# Designing a minibinder against FliS

The target is the flagellar secretion chaperone FliS from Actinomycetota.

Target sequence: MYAQPQQFYRQQAAQTASPAQLVLMLYNGALAEIARAGRGLAATPVDLEDVNDCLGRAQAIVTELAVTLDHERGGKVAANLAALYDFCIDRLVTANVTKSADGLDDVAQVLVGLRDAWEQACVNTAPVAAVTG

Starting binder sequence: MSIKELLKEVQEDFEIFAEGVQEVKEEILKGPIDLDELEEKIDKAFERVLEKLGVDYDEEDEELYAVMKDELYEAYEEKKAA

A model of the two together, with the target as the first chain:
Amino acid sequence: MYAQPQQFYRQQAAQTASPAQLVLMLYNGALAEIARAGRGLAATPVDLEDVNDCLGRAQAIVTELAVTLDHERGGKVAANLAALYDFCIDRLVTANVTKSADGLDDVAQVLVGLRDAWEQACVNTAPVAAVTG
Amino acid sequence: MSIKELLKEVQEDFEIFAEGVQEVKEEILKGPIDLDELEEKIDKAFERVLEKLGVDYDEEDEELYAVMKDELYEAYEEKKAA
């Protein structure tokens, strides 16, 4: 009986991470999987099983980010986030189906932009944007 | 709207949220406030954030509200312990 096999963030809750820290960990987790997939796609020979696993995990993480949005009550911000997450998921699925790194940089740029803004906005009093640009 | 424009809009929205959080953090640092004052300041700051974002208050953005509360209660407890 599966309780919650894709609940990657359940581990974070056991560490008593705040809601903001959980979101940050999800962004960082997705980015790590995308970077690993990109390296796997550039390898000779390509490890297709590892690439499939990495892109699948990245897709699951972005899906979890999307599911936590309250689309009925979230207004414009939630709608814009949902559109960005939909874009990322579409590109991750396409990369996995075609076994091509095309589009992965675009996904990474979106997720880095969201992560950096979120971390600066919410996570702590420590400087988040030590490097501009 | 392009994906770059959507990202920029969300980044600006997060900046508005950050300003609300920082506003209350500065009040915490200025001097002693009790929990009732903290809760009032959080609620008012979040209302201003929602107004600037152009969204209805109600229970929309419950995750953002929870994030704001957690950050500010943490800052409050850190100041009290110092």

Every structure and binding outcome here is a computed prediction, not an assay result.

## A18Y and D61Y

Q: Is the A18Y/D61Y mutant predicted to bind more tightly than the starting design?

A: No, less tightly. Binder A18, in helix 1, originally rests against target A121, while the binder's loop residue D61 only grazes target R73 and G74. The mutant has no reliable modelled pose. A tyrosine may crowd the space alanine fills, but either mutation could be responsible. The starting design stays.

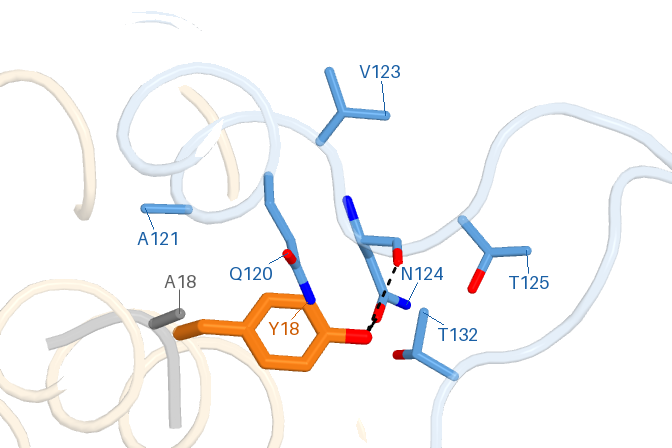
A18Y near target Q120, A121 and T125, with the old side chain gray, the new one orange and target residues blue. Throughout, dashed lines are the polar contacts of just the one model drawn; the description keeps to bonds found in a majority of the models.

## E9W and L64V

Q: Up, down or flat: predicted binding after E9W and L64V?

A: Down, sharply. In the starting design, binder E9 in helix 1 forms a salt bridge with target K76 and a hydrogen bond to target N80. Binder L64, in helix 3, lies against target W118. Tryptophan cannot supply the charge and valine has less reach, so both sites may suffer, though the mutant's pose is too uncertain to tell. Neither mutation is kept.

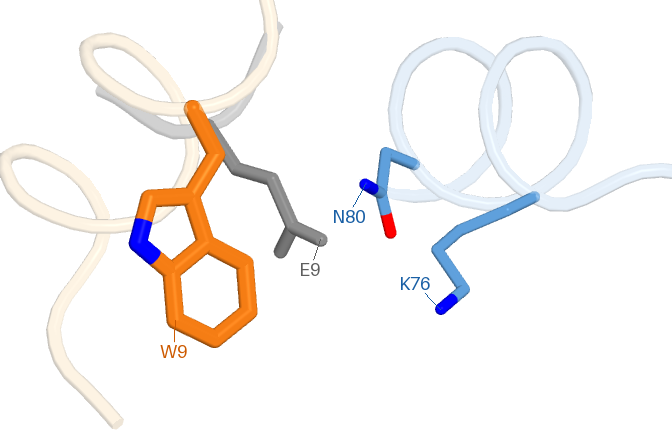
E9W beside target K76 and N80.

## E9R and A18L

Q: Is a gain, a loss or no change expected from E9R and A18L?

A: A loss. Binder R9 gives up the salt bridge to target K76 and only brushes target N80, while binder L18 touches target Q120 as well as A121. The pose shifts, bringing binder F14 against target L114 and letting binder E71 hydrogen-bond to target S18. Reversing the charge beside a lysine and adding bulk at position 18 are both plausible costs. The pair is dropped.

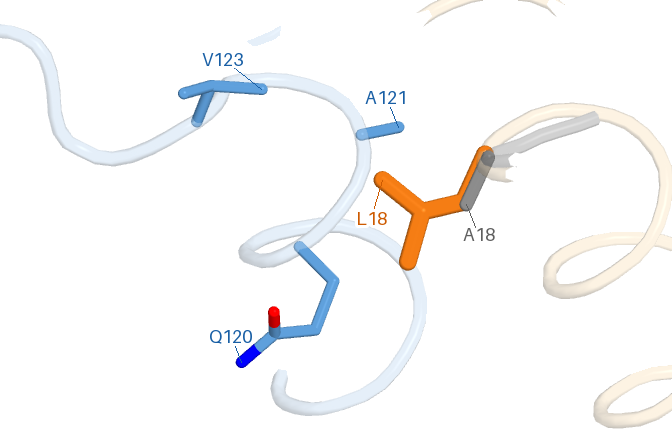
A18L beside target Q120, A121 and V123.

## V21F and K25P

Q: What is the predicted effect of V21F and K25P on complex formation?

A: It is strongly disfavoured. Both sites are in binder helix 1, where V21 has no lasting target contact and K25 leans on target T125. No dependable pose emerges for the mutant. Proline lacks the backbone hydrogen a helix needs and may distort it, although the bulky phenylalanine could also contribute. The starting design remains the best design so far.

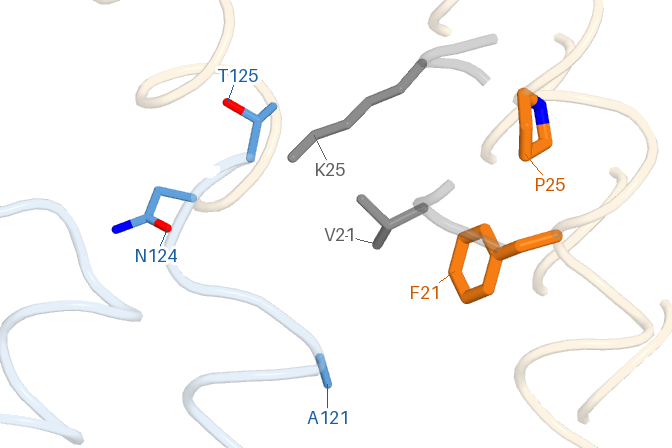
V21F and K25P near target A121, N124 and T125, with the mutant overlaid on the earlier design's pose.

## E63L

Q: Does the E63L mutant bind more tightly in the model than the best design so far?

A: Yes, more tightly. Binder E63, in helix 3, hardly reaches target T68, whereas leucine settles against target T68 and L69. A nonpolar side chain probably suits the threonine methyl group and the neighbouring leucine better than a charged one does. E63L is carried forward.

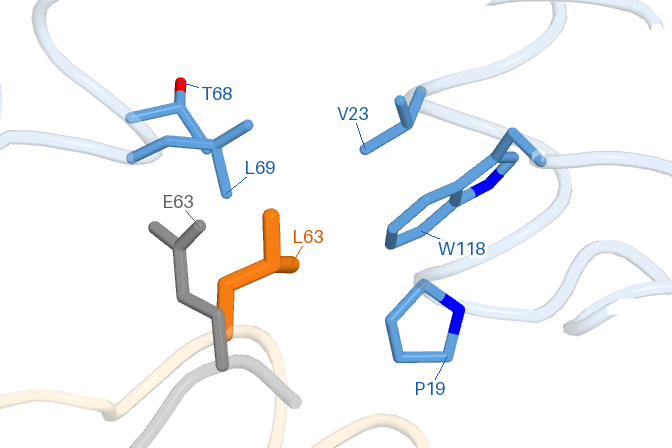
E63L among target P19, V23, T68, L69 and W118.

## L29Q

Q: Does predicted binding go up, go down or stay flat after L29Q?

A: It stays about flat. Neither leucine nor glutamine at this site in binder helix 1 holds a steady target contact, which may be why polarity matters little. Elsewhere, binder L63 loses touch with target L69 at no evident cost. L29 is retained.

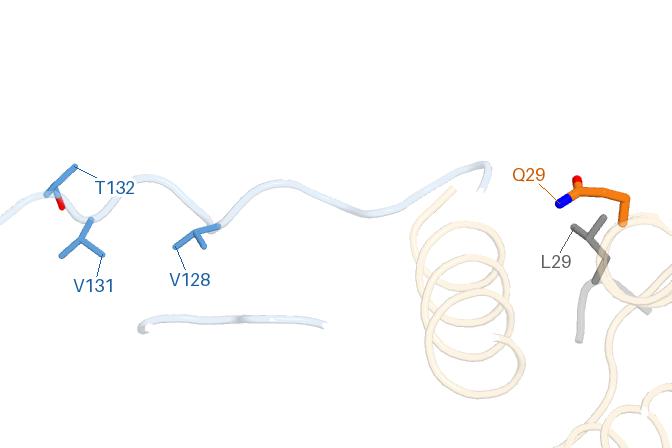
L29Q near target V128, V131 and T132.

## L63Q

Q: Gain, loss or no change in predicted binding from L63Q?

A: Loss. Binder L63 packs against target T68 and L69, but glutamine only skims those two and target E72 and R73. Since both glutamate and glutamine fare worse than leucine, the site appears to favour nonpolar character, and removing the charge is not enough. L63 stays.

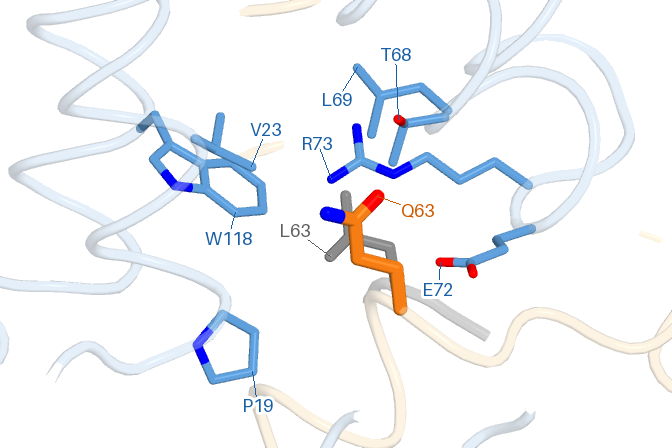
L63Q with target T68, L69, E72 and R73 among the surrounding residues.

## E60S

Q: How is E60S predicted to affect complex formation?

A: It leaves it essentially unaffected. Binder E60 sits in a loop and, in the best design so far, has no persistent target contact; serine has none either. The contact between binder L63 and target L69 again lapses, suggesting that it is dispensable. E60S is not adopted.

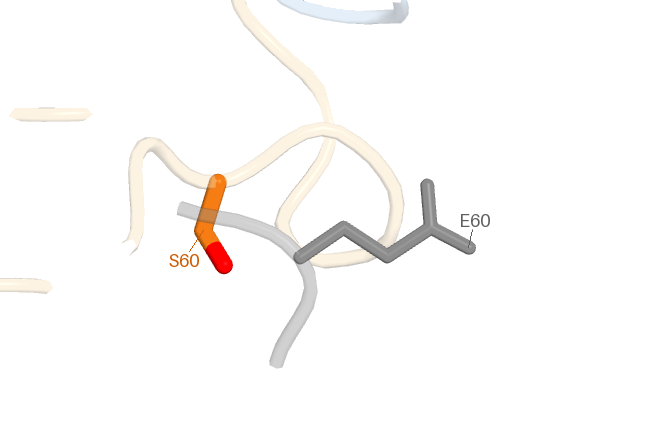
E60S, with the old binder overlaid on the new pose and no target residue near enough to draw.

## I28M and L53I

Q: Is tighter binding expected from the I28M/L53I mutant than from the best design so far?

A: No, it is about as tight. Binder position 28, in helix 1, stays clear of the target with either residue. In binder helix 2, isoleucine at 53 meets target V77 just as leucine does, so that nonpolar contact seems to tolerate different branching. Neither mutation is taken up.

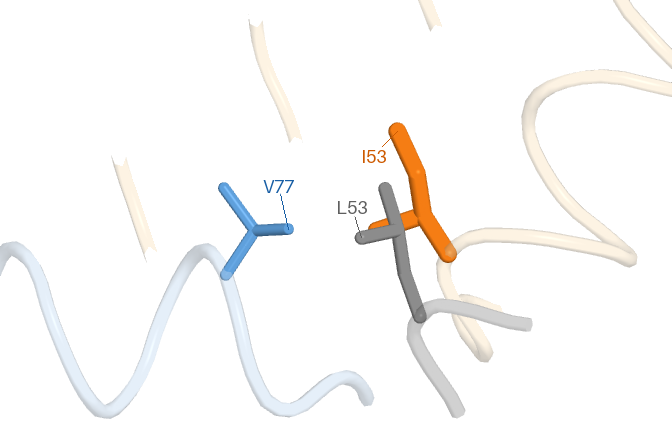
L53I beside target V77.

## V10M

Q: Up, down or flat: modelled binding after V10M?

A: Down. Binder V10, in helix 1, nestles against target N80, L81 and L114. Methionine keeps these contacts and adds target V77 and L84, but binder Q11 loses its hydrogen bond to the target G113 backbone, and binder L63 leaves target L69. The longer side chain may overfill the site and nudge the helix, so more contacts need not mean a better fit. V10 stays.

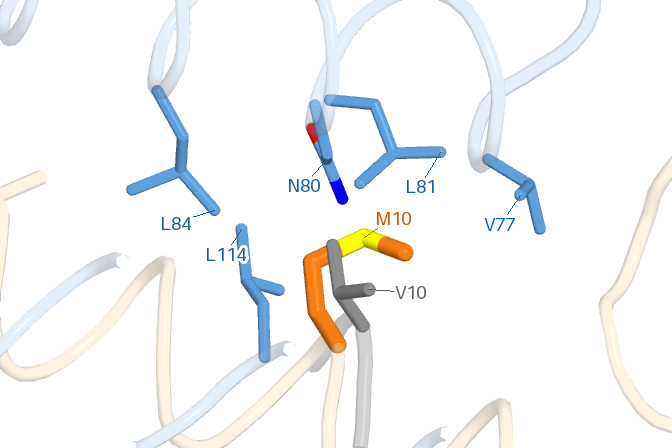
V10M among target V77, N80, L81, L84 and L114.

## E71L and E74Q

Q: Do E71L and E74Q bring a predicted gain, a loss or no change?

A: A gain. In binder helix 3, E71 hydrogen-bonds to target T125; leucine trades that bond for packing against target C122 and T125. Binder position 74 has no stable target contact before or after. The new nonpolar packing is a plausible explanation, but both mutations remove a negative charge and neither is tested alone. Both are carried forward.

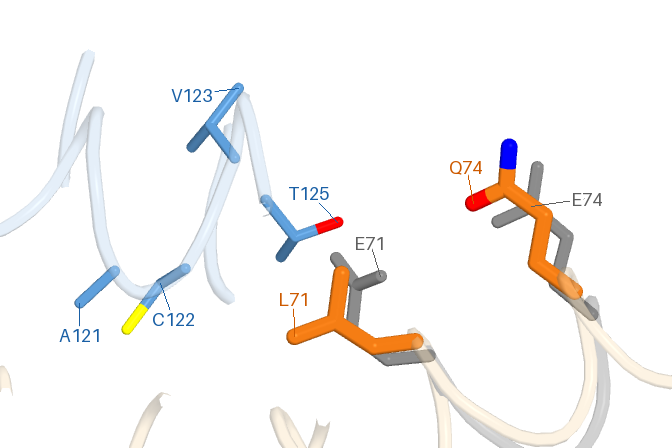
E71L and E74Q near target A121, C122, V123 and T125.

## L53M

Q: What does the prediction say about complex formation after L53M?

A: It is largely unaffected. Methionine at binder position 53 lies against target V77, as leucine and isoleucine do. This site seems to accept nonpolar side chains of several shapes. L53 is retained.

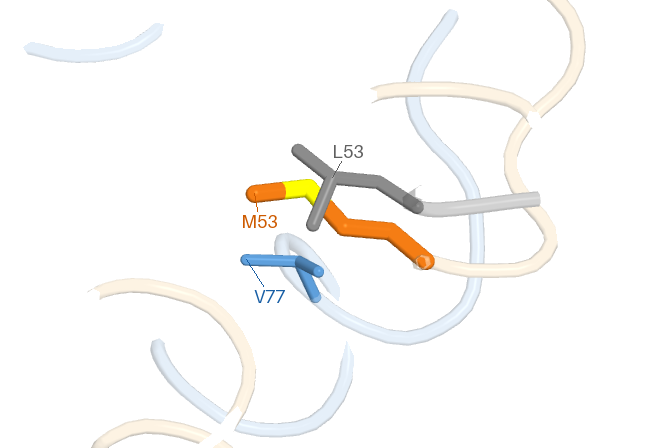
L53M beside target V77.

## E26Q and E62P

Q: Is the E26Q/E62P mutant computed to bind more tightly than the best design so far?

A: No, about as tightly. Binder E26, in helix 1, has only a glancing contact with target V128, which glutamine does not keep. Binder E62 pairs with target R73 in the starting design, but now has no steady partner, and nor does proline. Its place near the start of helix 3 may explain why proline is tolerated. The pair is set aside.

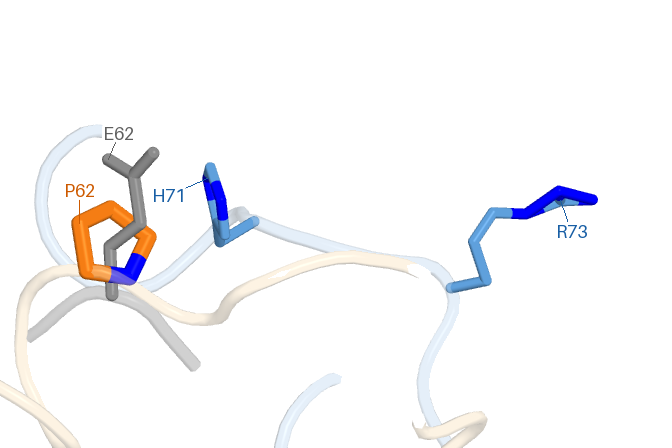
E62P near target H71 and R73.

## A18G

Q: Is binding expected to go up, go down or stay flat after A18G?

A: Up. Binder A18 packs against target A121, which glycine scarcely touches. Binder L29, L63 and V67 also lose contacts with target V128, V23 and C122, respectively, so the contacts do not explain the gain. Helix 1 may sit more comfortably with less bulk here, which would fit the poorer tyrosine and leucine mutants, though each carries a second mutation. A18G is carried forward.

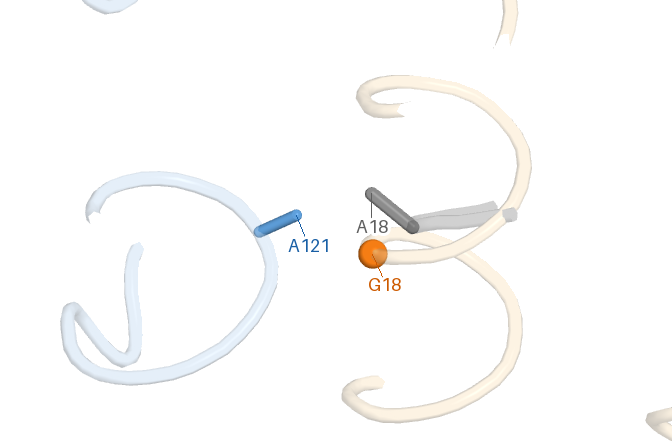
A18G facing target A121.

## K25Q

Q: Gain, loss or no change in modelled binding from K25Q?

A: No real change. In the best design so far, binder K25 makes only light contact with target T125. Glutamine packs against that residue and hydrogen-bonds to its backbone. A bond at the rim of the interface may earn little because water can satisfy the same groups. K25 stays.

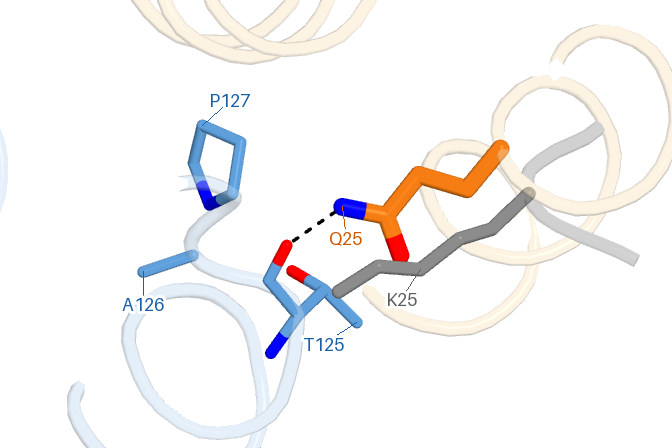
K25Q beside target T125, A126 and P127.

## V55E and D61N

Q: What is the predicted effect of V55E and D61N on complex formation?

A: It is favoured. Binder loop residue V55 has no regular target contact, but glutamate lies against target G75 and hydrogen-bonds to the backbone of target K76 and V77. Binder D61 sits near the like-charged target E72, whereas neutral asparagine just brushes target A78. Elsewhere, binder L29 regains target V128, and binder D13 loses a salt bridge with target K76.

Backbone amides at the start of a target helix suit a carboxylate, and removing repulsion could also help, so the credit cannot be assigned to either mutation. Both are kept.

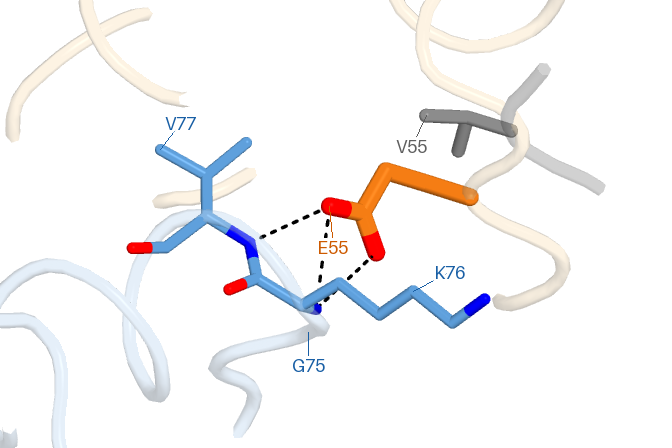
V55E beside target G75, K76 and V77.

## What FliS wants from a binder

The best design overall carries A18G, V55E, D61N, E63L, E71L and E74Q. It is predicted to bind far better than the starting design, with a confidently modelled interface.

Final binder sequence: MSIKELLKEVQEDFEIFGEGVQEVKEEILKGPIDLDELEEKIDKAFERVLEKLGEDYDEENELLYAVMKDLLYQAYEEKKAA

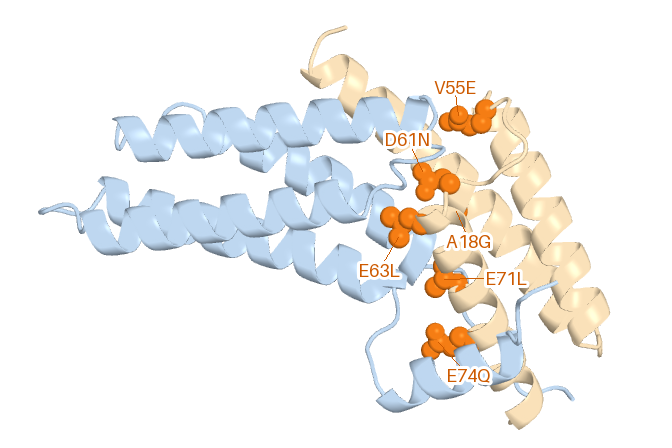
The final complex, with the target pale blue, the binder pale orange and side chains that differ from the start as orange spheres.

The predictions favour a nonpolar core, with binder I3, L6, L7, V10, F14 and F17 covering target L81, L84, F87, L114, W118 and C122. Binder L64 and V67 add packing around target W118, P19 and A20. Of these, only V10 is tested alone, and compact valine beats methionine.

Around that core, the models favour glycine at binder position 18 and leucine at 63, although L63 is not among the final model's main contacts. Position 53 accepts leucine, isoleucine or methionine against target V77. Binder E9 and Q11 supply hydrogen bonds to target N80 and the G113 backbone. Leucine at binder 71, glutamate at 55 and asparagine at 61 also appear suitable, each on the evidence of a double mutant.

The predictions argue against lengthening binder residue 10 or placing glutamate or glutamine at 63. More tentatively, they discourage bulk at 18, tryptophan or arginine at 9, and proline within helix 1.